Mutating a minibinder against a Tepidiforma dual specificity protein phosphatase-like protein

Target sequence: MLEDSSLEHLPPVLRPRASLVLPGGAIPYIHTSIWMGGAHTLQGETIHPAAISASWLVDCAGEMPGTYRAAAAAHLSCVFADLEARFLPSRHILPVVDRLTEAVIDPGAAPPAVYIMCSHGMNRSGLVTGLLLRRLGFAADEAIARIRAARRGALSNDSFVDLIRRA

Starting binder: MSEKDKKKLKGFNSYETFKNAIRAFRVLLYLYEKKKKKKFKKILKNLKEMVKIFEIIKKIKKGDKESKEFLKIMKEMLKILEKLKKEME

The two are predicted to dock like this:
Amino acid sequence: MLEDSSLEHLPPVLRPRASLVLPGGAIPYIHTSIWMGGAHTLQGETIHPAAISASWLVDCAGEMPGTYRAAAAAHLSCVFADLEARFLPSRHILPVVDRLTEAVIDPGAAPPAVYIMCSHGMNRSGLVTGLLLRRLGFAADEAIARIRAARRGALSNDSFVDLIRRA
Amino acid sequence: MSEKDKKKLKGFNSYETFKNAIRAFRVLLYLYEKKKKKKFKKILKNLKEMVKIFEIIKKIKKGDKESKEFLKIMKEMLKILEKLKKEME
């Protein structure tokens, strides 16, 4: 069982951080706040144990601490490499995006937040966040712009950007 | 115009509401493709409420060409979606 005090012993630089991409309720049918971040980054807000326990965690790099994985209301593994899109296991990624879409639009099932996390919170988490925004009805350029506004340097992998555009 | 209507209009942005309607339309096409009838109906209700707000605005701010064009497009989207709804029944 995860104890809140065990997470509070970590130095801030070792605590995962995230940035808000879309507030829940900003769009009437999207009930979940969508956060994007990384396990090894100084950009964003520290994810505290109280926030994670009611939230869904999407783990795109397999680097989230075990205490976070155990504490989250749901942990969705979506691990893939930050490589060219032709090497991606799309059969692995797209079902996670579909599951996220179904959850955030359902007022009875929507968590208060979803945290889409990779190592640095730039490319892998950016791809999954971008695909989710596309499923939620955002145009490609709008989804990309929102992600880049939320995290400086995000979506530097042109291959992932192209996937968001084609979605 | 009632005080209730004034409260509904406070902070209204026609362009942002129209963009939300387009987003809702895309989600509804996805839900139709995935045969998610219950969720389709819920989000269709949200889109209909957006159209109602635009109709109220049209009556109050007569002559706005942009808002009239947005409303026309939104009503065309509803027509398509009602047809898809029937196909799922």

All structures and binding outcomes here are predicted by computation, and none has been measured.

1. R26G + L31Q is predicted to impair binding severely, and the mutant has no reliable pose. Both positions lie in binder helix 2, where Arg26 hydrogen-bonds to the backbone of target Gly137 and Leu31 rests against target Ile105. Glycine has no side chain to make that bond and can loosen a helix, while glutamine is a polar partner for a hydrophobic surface. The starting binder remains the working design.

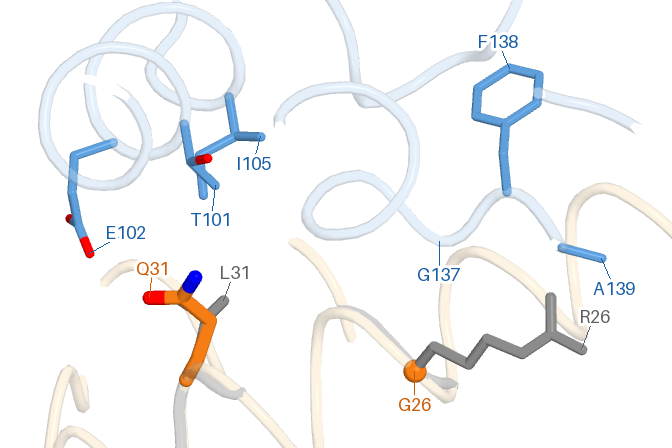
R26G + L31Q laid onto the earlier pose near target Ile105 and Gly137, with old side chains gray, new ones orange and target residues blue. Each close-up shows one of several predicted models, with close polar atoms joined by dashes; the discussion ignores those that don't recur across predictions.

2. With A24V + N46Q, predicted affinity is lower. Gln46 in helix 3 meets target Tyr29 more fully than asparagine does, but Val24 in helix 2 loses alanine's backbone hydrogen bond to that tyrosine, as does neighboring binder Arg23. Branched valine may crowd the close approach these bonds need.

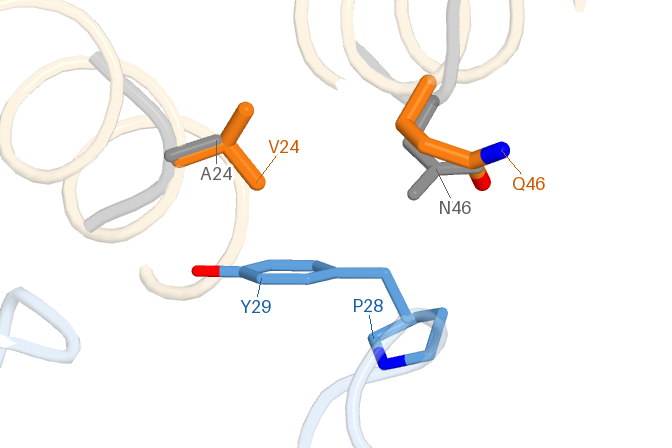
A24V + N46Q beside target Pro28 and Tyr29.

3. L31Y + M50W is expected to reduce affinity sharply. Binder Leu31 and Met50, the latter in helix 3, lie against target Ile105 and Pro28, respectively. Large aromatic rings may not fit there, though no dependable complex emerges to show it.

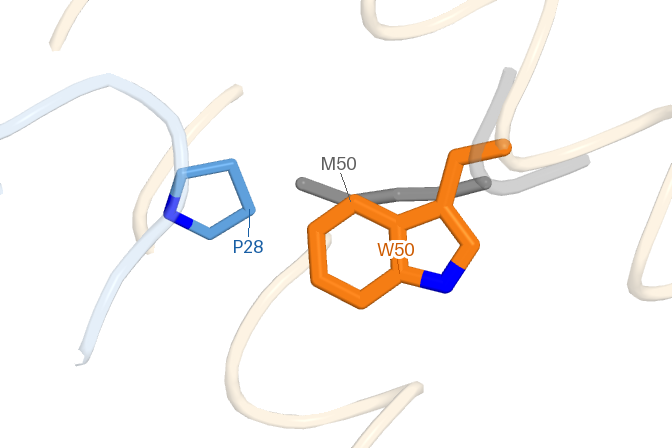
M50W laid onto the earlier pose beside target Pro28.

4. Computed binding goes down steeply with V27W + K42F + I43K, leaving the pose uncertain. Binder Val27 and Ile43 both contact target Tyr29, also reaching target Leu136 and Ile105, respectively, while binder Lys42 is peripheral. Adding bulk and charge to this hydrophobic patch plausibly disrupts it.

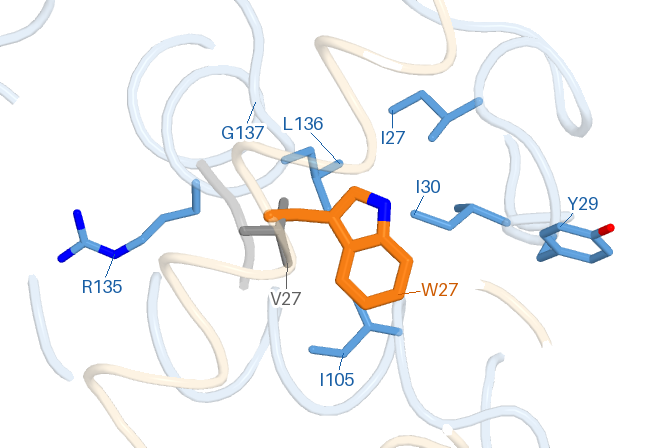
V27W near target Tyr29, Ile105 and Leu136.

5. R23M + A24L is predicted to weaken binding greatly, with no trustworthy pose. Methionine cannot reproduce the salt bridge from binder Arg23 to target Glu142, and leucine may be too large where binder Ala24 nestles against target Tyr29.

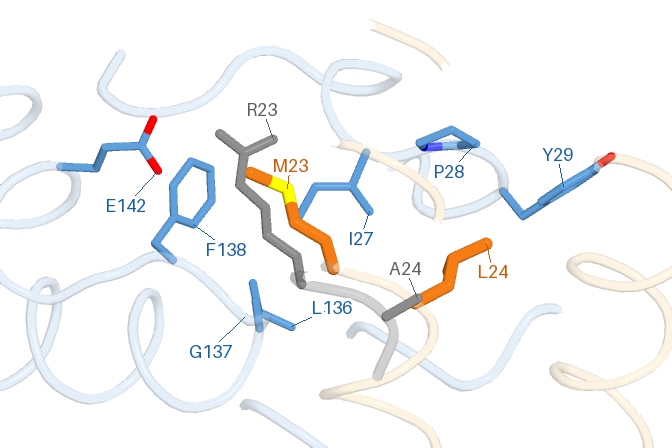
R23M + A24L near target Tyr29, Phe138 and Glu142.

6. K42Y + I43L is predicted to improve binding. In helix 3, Lys42 only grazes the target, whereas Tyr42 settles on target Pro107, and aromatic rings pair well with proline. Leu43 keeps the contact with target Tyr29 but gives up target Ile105. The backbone hydrogen bond from binder Arg23 to Tyr29 gives way to one from binder Asn20. The new ring is a plausible source of the gain, though it is not tested alone. This mutant becomes the working design.

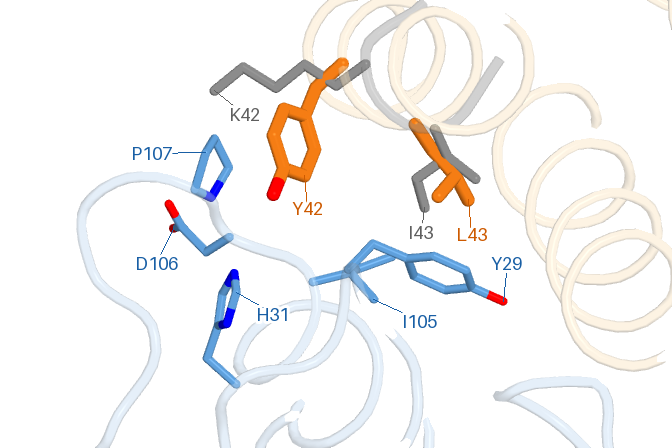
K42Y + I43L near target Tyr29, Ile105 and Pro107.

7. R23K + K39M leaves predicted affinity about the same. Lys23 preserves the salt bridge to target Glu142, and Met39 in helix 3 covers target Glu102, Ile105 and Asp106 as lysine does. Keeping the charge at one position and the long chain at the other seems sufficient, although binder Lys19 loses its own bridge to Glu142. The working design is unchanged.

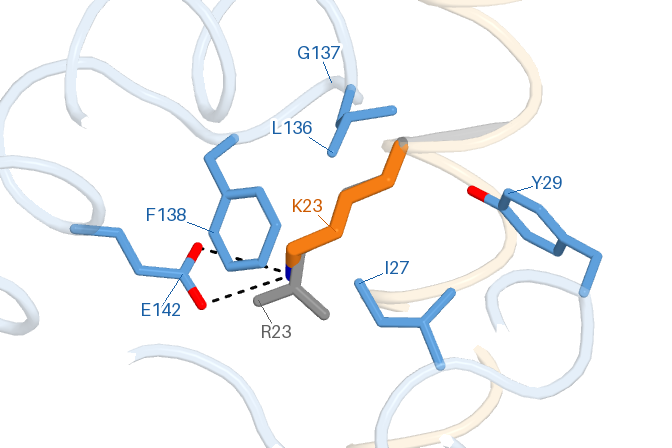
R23K near target Phe138 and Glu142.

8. Y30W + L47H + M50L is expected to reduce affinity. Trp30 in helix 2 trades tyrosine's hydrogen bond to target Asp98 for added contact with target Glu102. In helix 3, His47 reaches target Tyr29 and Pro107 where leucine makes no steady contact, and Leu50 stays on Tyr29. Binder Asn20 and Asn46 lose their links to Tyr29, so that region may be disturbed.

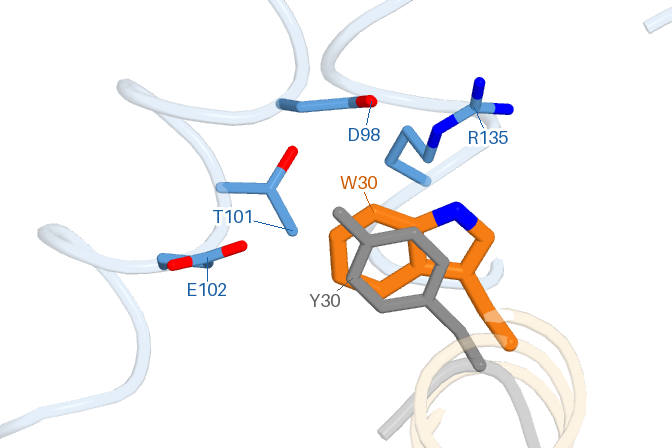
Y30W near target Asp98, Thr101, Glu102 and Arg135.

9. Predicted affinity is lower for R23M + K34R. Arg34 in helix 2 forms a salt bridge with target Asp98, which lysine hardly reaches. Met23 gains contact with target Ile27 and Tyr29 but forfeits the bridge to target Glu142, and binder Asn20 loses its hold on Ile27 and Tyr29. The new charge pair apparently does not repay these losses.

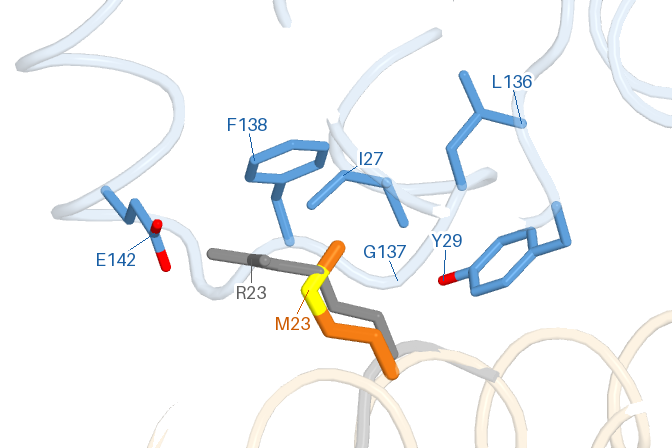
R23M near target Ile27, Tyr29 and Glu142.

10. A24V + K39R is predicted to impair binding heavily. Val24 again lacks the backbone hydrogen bond to target Tyr29. Arg39 forms a salt bridge with target Asp106 but leaves target Glu102 and Ile105. Losing the same bond in both Val24 mutants suggests that alanine's small size matters.

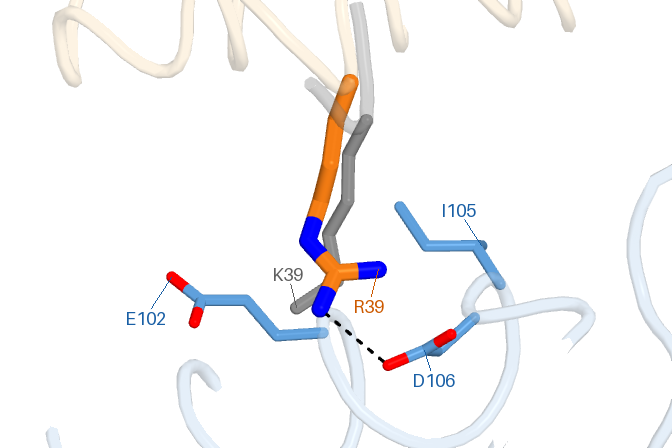
K39R near target Glu102, Ile105 and Asp106.

11. For R23T + Y42W, computed binding goes down drastically and no convincing pose is found. Threonine is too short and uncharged to replace binder Arg23 at target Glu142, and tryptophan may sit less well than binder Tyr42 on target Pro107.

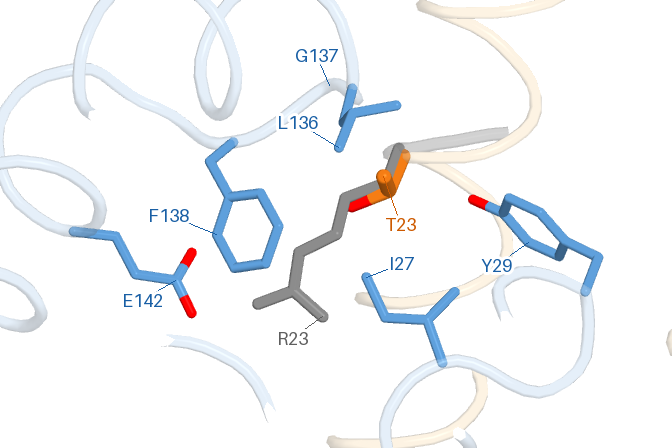
R23T laid onto the earlier pose near target Phe138 and Glu142.

12. K19F + R26I is predicted to weaken binding substantially. In helix 2, Phe19 loses lysine's salt bridge to target Glu142 and finds no steady partner. Ile26 still touches target Gly137 but cannot donate arginine's hydrogen bond to its backbone. This part of the target appears to favor polar, basic side chains.

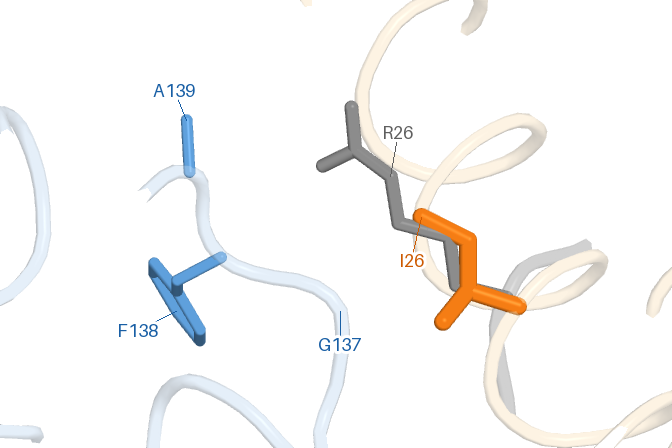
R26I beside target Gly137, Phe138 and Ala139.

13. N20G + L31I + Y42N makes predicted affinity far lower, without a credible pose. Glycine removes the binder Asn20 side chain from target Ile27, and asparagine removes the ring from target Pro107. Binder Leu31 only brushes target Ile105 at this stage, so its contacts say little about the isoleucine swap.

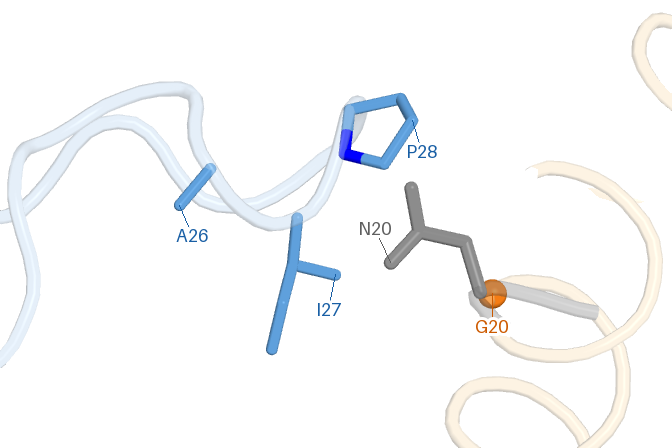
N20G beside target Ala26, Ile27 and Pro28.

14. Y30W + I60A is expected to enhance affinity. Trp30 gives up the hydrogen bond to target Asp98 but spreads across target Asp98, Thr101, Glu102 and Arg135, whose side chains offer carbon surfaces for a broad ring. Binder Lys39 gains a salt bridge to Glu102. Position 60 in helix 3 makes no steady target contact before or after, so tryptophan is the likelier contributor, and the setback in mutant 8 may stem from its companions. Both mutations enter the working design.

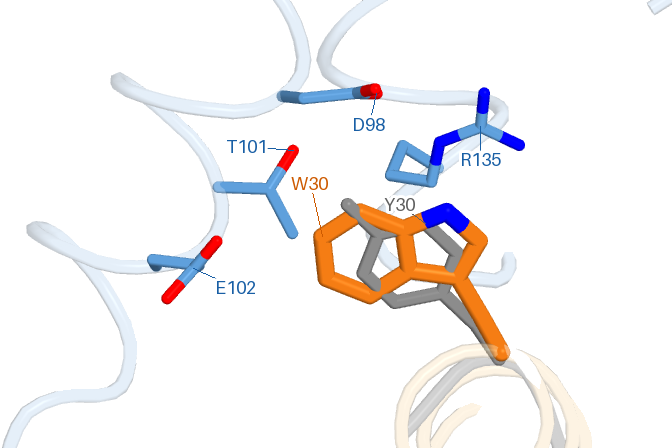
Y30W near target Asp98, Thr101, Glu102 and Arg135.

15. N20H + K34Y + Y42F is predicted to impair binding profoundly, leaving the complex poorly defined. Binder Lys34 forms a salt bridge with target Asp98 in the working design, which tyrosine cannot do. His20 adds bulk by target Ile27, and Phe42 lacks the hydroxyl of the tyrosine lying on target Pro107. Their effects cannot be separated.

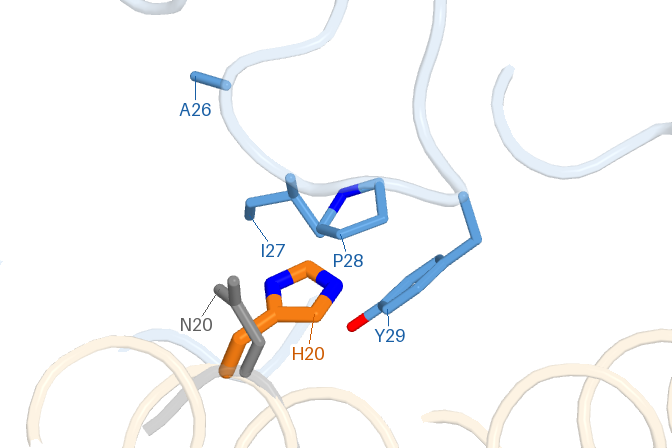
N20H laid onto the earlier pose near target Ile27 and Pro28.

16. Computed binding goes up with N46V + K85E + E87L. Val46 touches target Tyr29 less than asparagine does, and positions 85 and 87 in helix 4 have no steady target contact. Elsewhere, binder Tyr42 gains a hydrogen bond to target His31, Val27 meets target Tyr29, and Lys39 meets target Ile105. The binder may seat better overall, but the mutated residues' own contacts do not explain the gain. All three mutations join the working design.

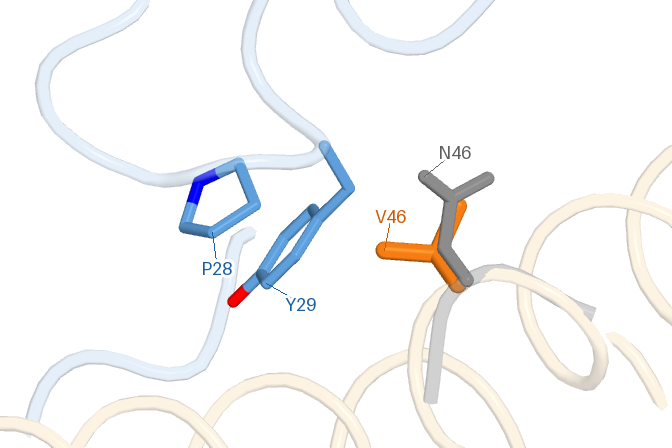
N46V beside target Pro28 and Tyr29.

17. V27W + Y42H is expected to reduce affinity greatly. Trp27 reaches target Ile30 and Ile105 and hydrogen-bonds to the backbone of target Arg135, but leaves target Tyr29. His42 stays on target Pro107 without tyrosine's bond to target His31, and binder Lys19 loses its bridge to target Glu142. The bulky tryptophan may push helix 2 out of position despite its extra contacts.

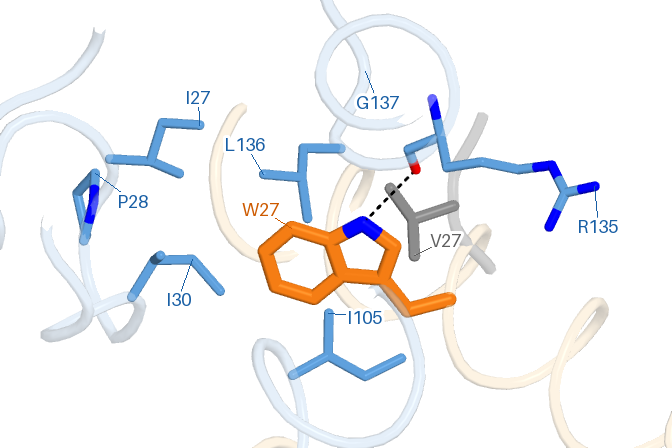
V27W near target Ile30, Ile105, Arg135 and Leu136.

18. Predicted affinity is much lower with R23Q + R26E + L31M, and the pose is unreliable. Gln23 lacks the charge to pair with target Glu142, while Glu26 cannot donate a hydrogen bond to target Gly137 and brings negative charge to the same region. Met31 is a milder change beside target Ile105.

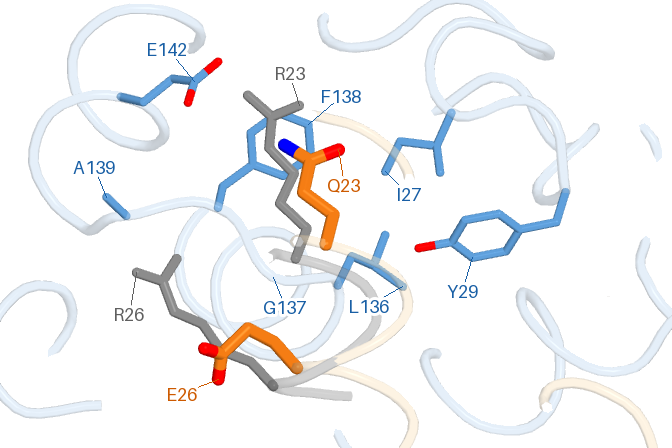
R23Q + R26E near target Gly137, Phe138 and Glu142.

The best design is mutant 16, which carries Y30W + K42Y + I43L + N46V + I60A + K85E + E87L. It has a confidently modelled interface and far higher predicted affinity than the starting binder.

Final binder: MSEKDKKKLKGFNSYETFKNAIRAFRVLLWLYEKKKKKKFKYLLKVLKEMVKIFEIIKKAKKGDKESKEFLKIMKEMLKILEKLEKLME

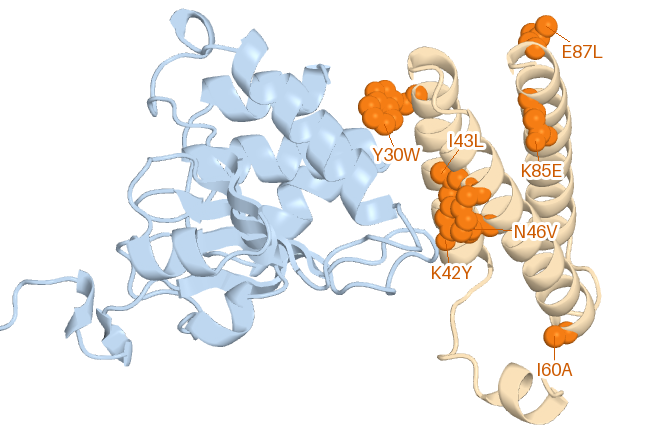
The final complex, with the target pale blue, the binder pale orange and side chains that differ from the start as orange spheres.

The predictions favor a binder that surrounds target Tyr29 with modest nonpolar side chains: a small alanine at 24, valine at 27, leucine at 43 and methionine at 50. Beside these, binder Asn20 covers target Ile27 and Pro28, and binder Leu31 covers target Ile105. Large rings are favored at binder position 30, with tryptophan over the target helix bearing Asp98 to Glu102, and at 42, with tyrosine against target Pro107 and His31.

Around this center, the predictions favor long, basic side chains: binder Lys19 and Arg23 for target Glu142, Arg26 for the backbone of target Gly137, and Lys36 and Lys39 for target Glu102. Lysine at 23 and methionine at 39 appear tolerable together. The changes to avoid are added bulk at 24 or 27, loss of positive charge at 23 or 26, and replacement of Tyr42. Since every mutant combines several mutations, these preferences are inferences from recurring patterns.